# Side-chain changes in an antibody Fv against monooxygenase YcnE

The binder covers a largely helical face of monooxygenase YcnE from Methanimicrococcus, together with an adjoining loop and strand. This surface mixes nonpolar side chains with polar ones, including several glutamates. The binder is an antibody Fv with a heavy chain (HC) and a light chain (LC). All structures and binding outcomes here are computed predictions, not measurements.

Target sequence: MLIVNAVIKIKPGTEKEFLEKVQPLITASRKDEGCLSYALFKSTEEENSFMMIEQWENPEMLEKHSQQPHYLKFGEDAGPLMAAELSIQAYPVAD

Starting design: VH: QITLKESGPTLVKPTQTLTLTCTFSGFSSGFYQMVASWIRQPPGKALEWLASIGIIDYESYNPSLKSRLTVTKDTSKNQVVLTMTNMDPVDTATYYCARLHMLYFDYWGQGTLVTVSS VL: DIQMTQSPSSLSTSVGDRVTITCRASQDIKDELAWYQQKPGKAPKLLIYDATSLQSGVASRFSGSGSGTDFTFTISSLQPEDVATYFCQQRRLGRFTFGQGTKLEIK

The predicted pose of the binder on its target:
């Protein structure tokens, strides 16, 4: 099992557009092969900061997810809204 | 303006290790979404996929060549590096760096010809 | 290991003619196939993805059809600038294989 924390920092004033763009990603990603969970969280302490917390069966399923149309479309749509590059941390969980 | 460029030696002797660097720029979505790939083409022959490196440095290799290949990524330099061990004259080819997007190769470097001969 | 077989290996035809090139996969790849154009001394260019979808900026005279194991690439009216080698690529298993290409010439 693989745990993924993707830190998302957006430009000030773009939260409404970001939340509209990310919803199709969330809905579709939960249906991707090997997705165990996929949920967006907003920081209570840092403005314009979010985390996507994900669980995947294995790294191969995450790679397949990164090539899906909904993932790639979100990258294109959200790119102009980003204040920093997406920070992805992945943590293998031993059997 | 998306660009990829291969760099490295153009002549390698049999048994030596080849190291090629792909430098890329102009991606609007940032480096974290890029899946870089290496593909070669022997003169007058079919393209052959070698390796790809993904969003969490997930490495995939052509199974027939996996024991000879290593791919790494340096995000601070926008570079992907291919290492291929034990080069042989049959490995003479043009080596391309390309972006893998939706599992297709939509942007390519110009390629670099690597000749393996004594 | 999915083998891609193209036919013909070369083709010579006239400007304005309809050109047809075929690609056969050794097993079912659904619609997970692309077509590329490669001019001499140049890198390949993606023309068609997912068997039938035209890549942005590609002329409408290019088209693709098929699914499963048998795929067809068509140029509806050959232009002089279409002289190139054309090849297919499957992506079914994330281990990419290419057809050996079809060299297209005029006359």
């Amino acid at each position: 099992m693989l745990i993924v924390n993707a830190v998302i920092k957006i430009k000030p004033g773009t939260e409404k557009e970001f939340l509209e763009k990310v919803q199709p990603l969330i809905t579709a990603s939960r249906k991707d092969e090997g997705c165990l969970s996929y949920a967006l969280f907003k920081s209570t302490e840092e403005e314009n900061s979010f985390m996507m917390i994900e669980q995947w069966e294995n790294p191969e399923m995450l790679e397949k997810h990164s090539q899906q149309p909904h993932y790639l479309k979100f990258g294109e749509d959200a790119g102009p809204l980003m204040a920093a590059e997406l920070s992805i941390q992945a943590y293998p969980v031993a059997d | 303006q998306i660009t990829l460029k291969e760099s490295g030696p153009t002549l390698v002797k049999p048994t030596q290790t080849l190291t090629l660097t792909c430098t890329f720029s102009g991606f609007s979505s940032g480096f974290y979404q890029m899946v870089a790939s290496w593909i070669r083409q022997p003169p007058g022959k079919a393209l052959e996929w070698l390796a790809s490196i993904g969003i969490i440095d997930y490495e995939s290799y052509n199974p027939s060549l996996k024991s000879r290949l290593t791919v790494t990524k340096d995000t601070s330099k926008n570079q992907v590096v291919l290492t291929m061990t034990n080069m042989d004259p049959v490995d003479t080819a043009t080596y391309y760096c390309a972006r893998l997007h939706m599992l297709y190769f939509d942007y390519w470097g110009q390629g670099t010809l690597v000749t393996v001969s004594s | 290991d999915i083998q891609m077989t193209q036919s013909p290996s070369s083709l010579s035809t006239s400007v304005g003619d309809r050109v047809t090139i075929t690609c056969r996969a050794s097993q079912d790849i659904k619609d997970e196939l692309a077509w590329y154009q490669q001019k001499p001394g140049k890198a390949p260019k993606l023309l068609i993805y997912d068997a039938t979808s035209l890549q942005s900026g590609v002329a409408s005279r290019f088209s693709g059809s098929g699914s499963g194991t048998d795929f067809t690439f068509t140029i509806s009216s050959l232009q002089p600038e279409d002289v190139a080698t054309y090849f297919c690529q499957q992506r079914r298993l994330g281990r990419f294989t290419f057809g050996q290409g079809t060299k297209l010439e005029i006359k």

Numbering is sequential along each chain and follows no antibody scheme. Binder residues are marked HC or LC, and unmarked residues belong to the target. Each variant is compared with its parent, the best design up to that point.

## HC F31E

In this model, HC F31E appears to leave the Fv worse at binding. HC Phe31, in CDR-H1, only grazes Glu85, and the variant cannot be placed reliably. Repulsion between the new carboxylate and Glu85 is plausible, but no dependable contacts confirm it.

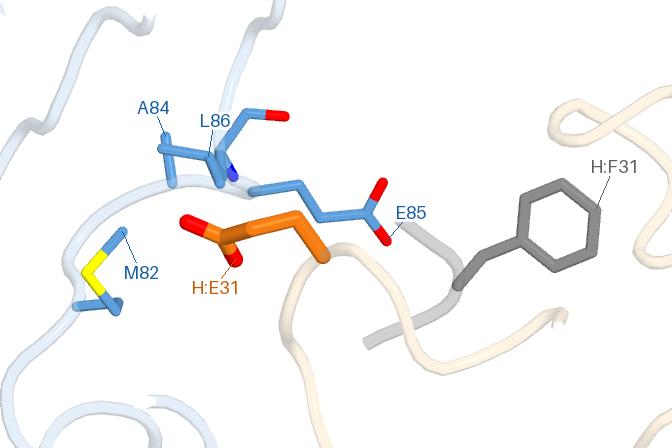
HC F31E laid onto the parent's pose near Met82, Ala84, Glu85 and Leu86, with the old side chain gray, the new one orange and target residues blue. Only one of the repeated predictions is pictured each time, with dashes for its possible hydrogen bonds; a bond that most other predictions lack is treated as absent in the text.

## HC Y32W

Upon HC Y32W, the complex is predicted to form about as readily as before. The larger CDR-H1 ring keeps the tyrosine's contacts with Glu85 and Leu86 and also reaches Tyr71, as does HC Ile55. The added contact brings no evident advantage, and the parent stays.

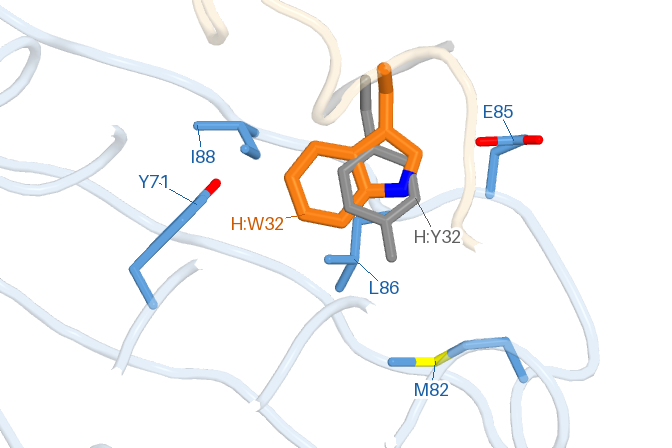
HC Y32W with Tyr71, Glu85 and Leu86.

## HC S29E, Y32W and L103V

Together, HC S29E, Y32W and L103V leave the Fv a far weaker predicted binder. In the parent, HC Ser29 brushes Gly75, HC Tyr32 lies against Glu85 and Leu86, and HC Leu103 rests on Gln67 and hydrogen-bonds to it through the backbone. The variant has no reliable pose. Since the tryptophan alone is tolerated, the loss probably involves one or both of the other changes.

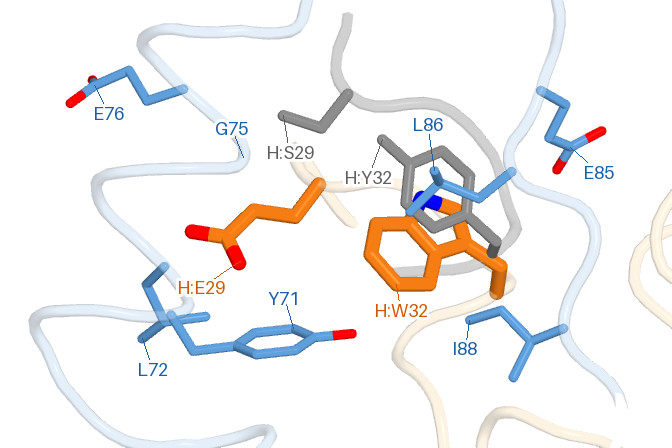
HC Y32W and S29E with Tyr71, Gly75, Glu76, Glu85 and Leu86.

## LC G94F

If the binder takes on LC G94F, its engagement with the target is expected to improve. LC Gly94, in CDR-L3, makes no consistent contact, whereas phenylalanine lies against Glu60 and Glu63, presumably along their methylene groups. The pose also shifts: HC Phe31 gains Gly75 and Leu86, while HC Tyr32 loses Leu86, HC Ile56 loses Ala90 and HC Met102 loses Leu72. The benefit may reflect both the new packing and this reseating. The variant becomes the parent.

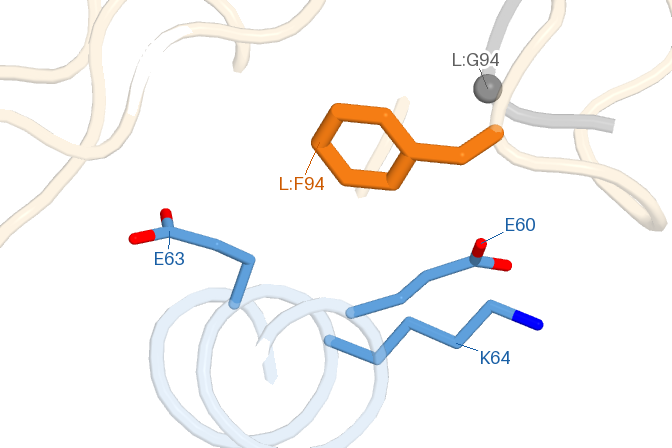
LC G94F with Glu60, Glu63 and Lys64.

## HC F31L and I55N with LC F94N

By the model's reckoning, the variant with HC F31L, HC I55N and LC F94N is a weaker binder than the parent. In a shifted pose, HC Leu31 gains a backbone hydrogen bond with Gly75 but lacks the ring's contacts with Tyr71 and Ala78. HC Asn55, in CDR-H2, bonds to the Ser66 backbone, giving up packing on Leu62 and Ser66 and a bond to Glu63. LC Asn94 adds hydrogen bonds to Glu60 and Glu63, while HC Leu100 and HC His101 lose theirs to Gln67. The new polar contacts apparently do not repay the losses, though no single change can be blamed.

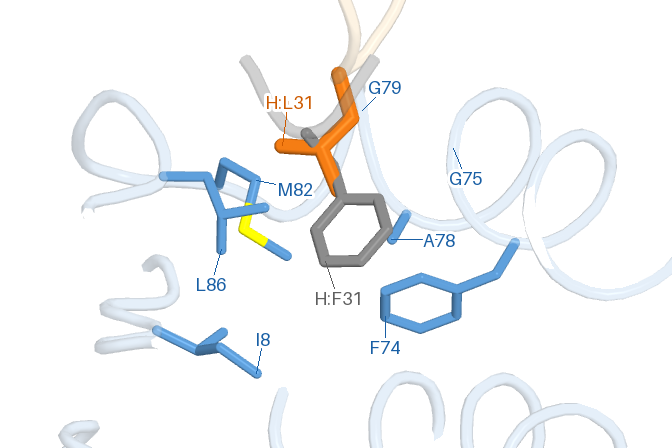
HC F31L with Phe74, Gly75, Ala78, Met82 and Leu86.

## HC Y58F

HC Y58F appears to make the modeled Fv worse at binding. This CDR-H2 ring still meets Pro59 and Glu63 and now touches Glu60, while HC Leu103 reaches Lys64. The contacts do not explain why removing the hydroxyl is costly.

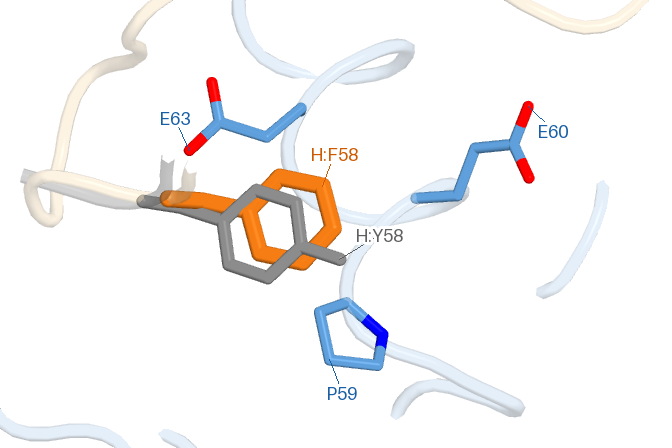
HC Y58F with Pro59, Glu60 and Glu63.

## HC G30L and M102G

With HC G30L and M102G, the complex is predicted to form more readily. HC Leu30 retains the backbone hydrogen bond with Leu86 and adds packing against the loop at Met82, Ala84 and Glu85. HC Gly102, in CDR-H3, keeps the methionine's backbone bond to Gln67. Elsewhere, HC Tyr32 gains contact with Gly75 and bonds to the backbones of Leu72 and Glu76, while HC His101 loses its bond to Gln67. Covering the loop is a plausible benefit, but neither change is tested alone. Both are carried forward.

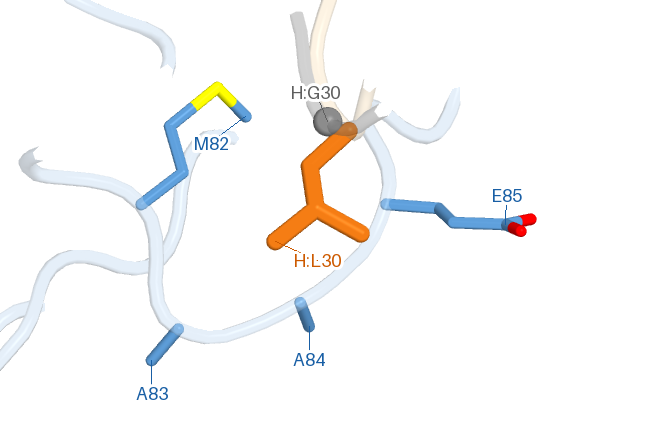
HC G30L with Met82, Ala83, Ala84 and Glu85.

## HC L100I

HC L100I leaves the Fv a stronger predicted binder. Leucine at this CDR-H3 position rests against Gln67, whereas isoleucine scarcely reaches it, so direct contact does not account for the gain. The β-branched side chain may favor a useful loop conformation. The change is kept.

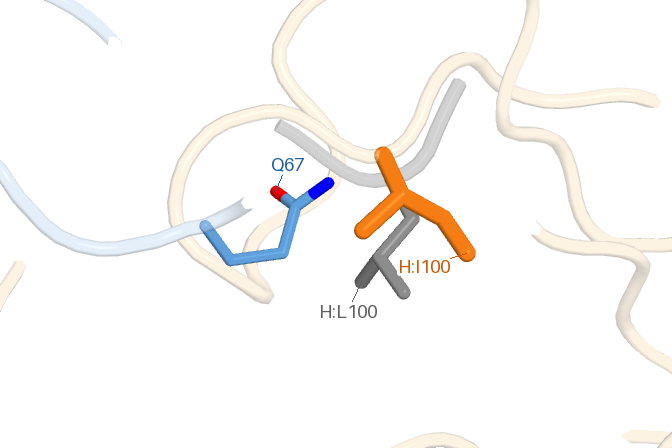
HC L100I with Gln67.

## HC G102L

If the binder takes on HC G102L, its engagement is expected to be impaired. The backbone bond to Gln67 persists, and leucine adds contacts with Pro69 and Leu72, like those of the starting methionine. Glycine may permit a backbone geometry worth more than this packing, and it stays in place.

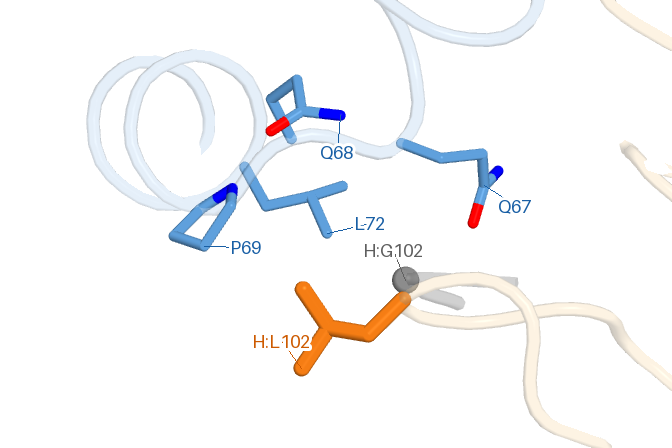
HC G102L with Gln67, Gln68, Pro69 and Leu72.

## HC F31Y and I55S

The model rates the variant with HC F31Y and I55S a weaker binder than the parent. HC Tyr31 touches the same residues as phenylalanine: Tyr71, Phe74, Gly75, Met82 and Leu86. HC Ser55 adds a side-chain hydrogen bond to Glu63 but no longer covers Leu62 and Ser66, and LC Arg92 gains a salt bridge with Glu33. The cost could come from the lost packing, from placing a hydroxyl in a mostly nonpolar pocket, or from both.

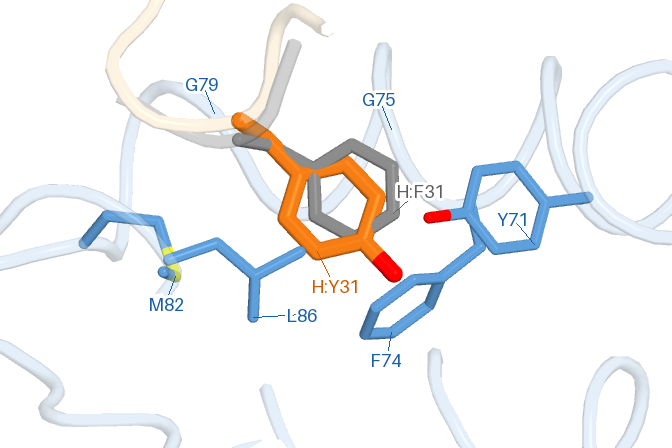
HC F31Y with Tyr71, Phe74, Gly75, Met82 and Leu86.

## HC I55R

In this model, HC I55R appears to leave the Fv far worse at binding. Arginine keeps the backbone bond to Glu63 and the contact with Ser66, but exchanges Leu62 for Tyr71. A long, charged side chain probably fits poorly where compact isoleucine meets a nonpolar partner.

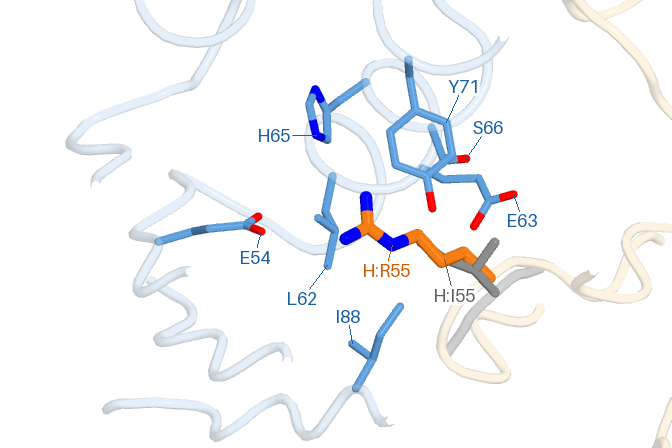
HC I55R with Leu62, Glu63, Ser66 and Tyr71.

## HC F31L and G54K

Upon HC F31L and G54K, the complex is predicted to form far less readily. HC Leu31 trades Tyr71 and Phe74 for Ala78 and Gly79, and HC Lys54 lies against Glu63, which the glycine only skims. Although LC Phe94 gains contacts, HC Leu30 loses its backbone bond with Leu86, HC Ile56 loses Ala90 and HC Tyr58 loses Glu63. Poorer pocket filling and crowding in CDR-H2 are both possible causes.

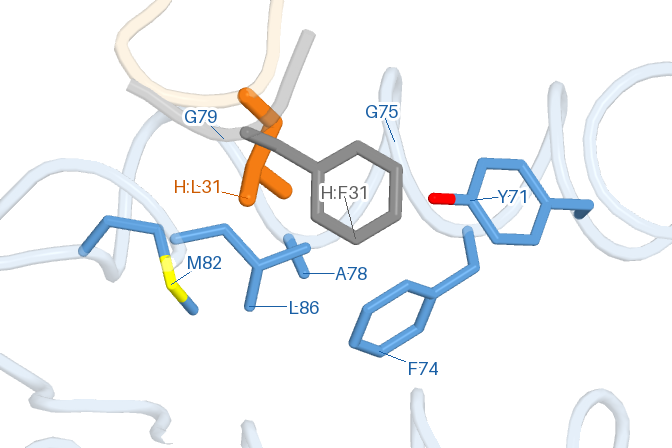
HC F31L with Tyr71, Phe74, Ala78, Gly79, Met82 and Leu86.

## HC H101Y

HC H101Y leaves the Fv an about equally good binder in the model. Tyrosine preserves the histidine's contact with Leu72 and adds a hydrogen bond to Glu76, which may only replace bonds otherwise made with water. The parent is retained.

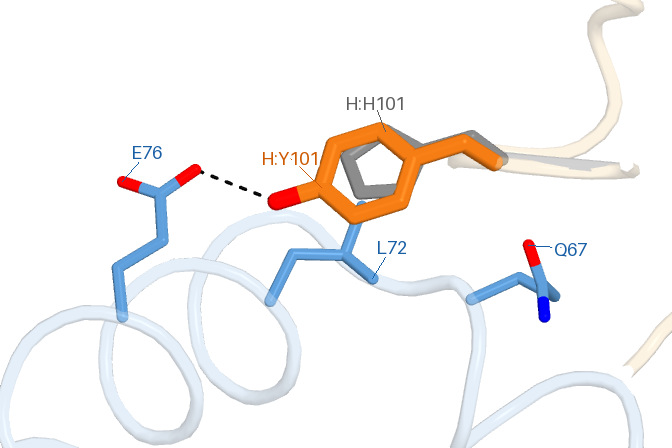
HC H101Y with Gln67, Leu72 and Glu76.

## HC F31D with LC F94Y

If the binder takes on HC F31D and LC F94Y, its engagement is expected to be severely impaired. HC Asp31 keeps none of the phenylalanine's pocket contacts, and neighboring HC Leu30 leaves Met82, Ala84 and Glu85 for Gly79. LC Tyr94 still meets Glu63 and also touches Glu60. The contacts suggest that the cost lies in the vacated pocket, where burying a carboxylate would be unfavorable, but the two changes are not separated.

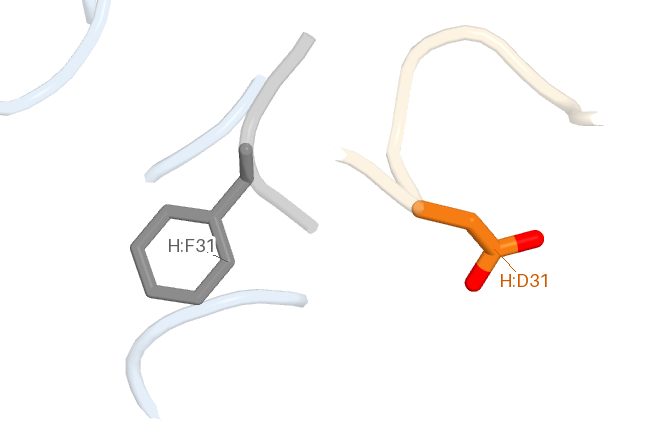
HC F31D, with the parent laid onto the variant's pose and no target residues drawn.

## HC Y32F, M34I and H101Y

By the model's reckoning, the variant with HC Y32F, M34I and H101Y is a far stronger binder than the parent. HC Tyr32 holds no consistent contact in this comparison, whereas phenylalanine settles on Leu72, Gly75 and Glu76. HC Tyr101 again touches Leu72 and bonds to Glu76. Neither methionine nor isoleucine at HC 34 steadily touches the target, so any effect there is probably indirect. Because HC H101Y alone is neutral, the gain likely requires one or both CDR-H1 changes, perhaps acting together with the tyrosine. All three are carried forward.

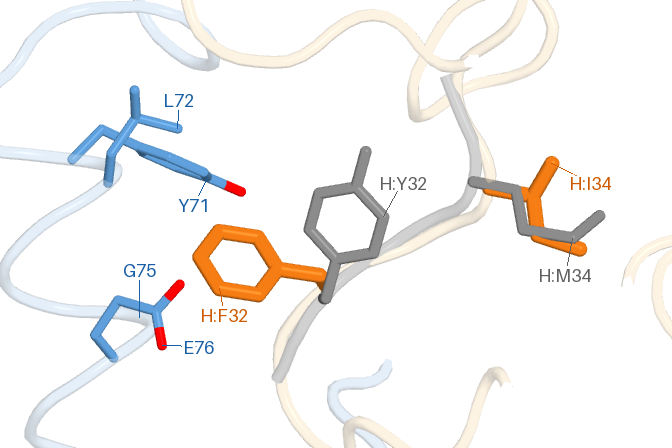
HC Y32F and M34I with Tyr71, Leu72, Gly75 and Glu76.

## HC L30I, F31L and I55F

HC L30I, F31L and I55F appear to leave the modeled Fv far worse at binding. HC Ile30 loses Ala83 and the backbone bond with Leu86, and HC Leu31 again trades Tyr71 and Phe74 for Ala78 and Gly79. HC Phe55 adds packing against Glu63 and Ile88, but HC Phe32 comes away from Leu72, Gly75 and Glu76. Together, the changes seem to unseat CDR-H1.

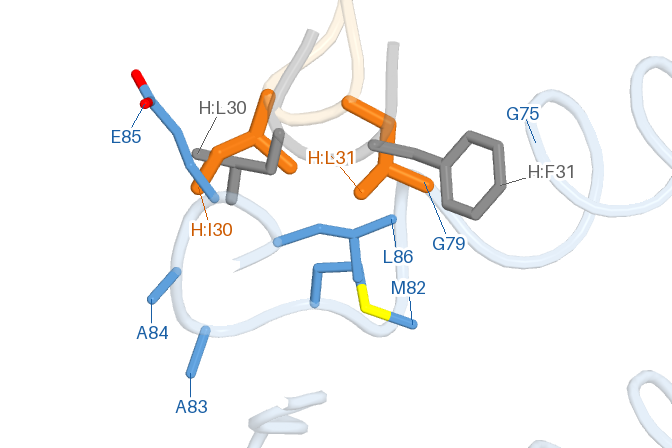
HC F31L and L30I with Gly75, Gly79 and the loop from Met82 to Leu86.

## The retained changes

The best design carries HC G30L, Y32F, M34I, L100I, H101Y and M102G, together with LC G94F. It is predicted to bind far better than the starting design, and its interface is modeled with confidence.

Final design: VH: QITLKESGPTLVKPTQTLTLTCTFSGFSSLFFQIVASWIRQPPGKALEWLASIGIIDYESYNPSLKSRLTVTKDTSKNQVVLTMTNMDPVDTATYYCARIYGLYFDYWGQGTLVTVSS VL: DIQMTQSPSSLSTSVGDRVTITCRASQDIKDELAWYQQKPGKAPKLLIYDATSLQSGVASRFSGSGSGTDFTFTISSLQPEDVATYFCQQRRLFRFTFGQGTKLEIK

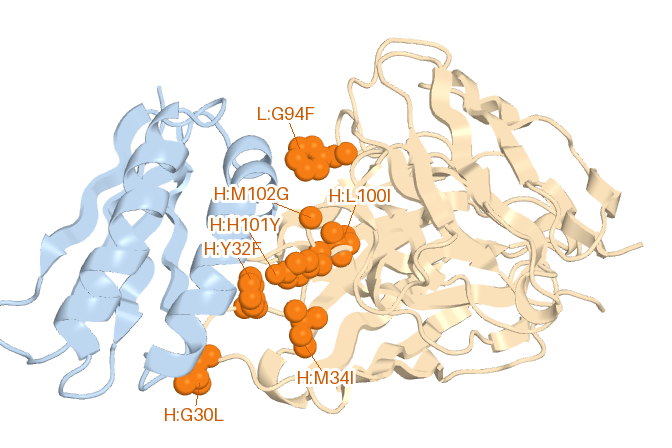
The whole final complex, with the target pale blue, the binder pale orange and the side chains that differ from the start as orange spheres.

## What the predictions favor on this target

The predictions favor a nonpolar CDR-H1, with leucine at HC 30 along the Met82 to Leu86 loop and phenylalanine at HC 31 in the pocket lined by Tyr71, Phe74, Met82 and Leu86. Phenylalanine at HC 32 and tyrosine at HC 101 cover Leu72 and Glu76, and are favored as a set with isoleucine at HC 34.

Around Leu62 and Glu63, the preferred residues are isoleucine at HC 55, tyrosine at HC 58 and phenylalanine at LC 94, alongside the unvaried HC Ile56. CDR-H3 holds Gln67 mainly through its backbone and fares best with isoleucine at HC 100 and glycine at HC 102.

The predictions disfavor acidic residues at HC 31, arginine at HC 55, loss of the hydroxyl at HC 58 and leucine at HC 102. Every variant that replaces HC Phe31 or HC Ile55 fares worse, although most carry other changes too. Added contacts and hydrogen bonds alone are an unreliable guide to predicted binding on this surface, especially when they displace nonpolar packing.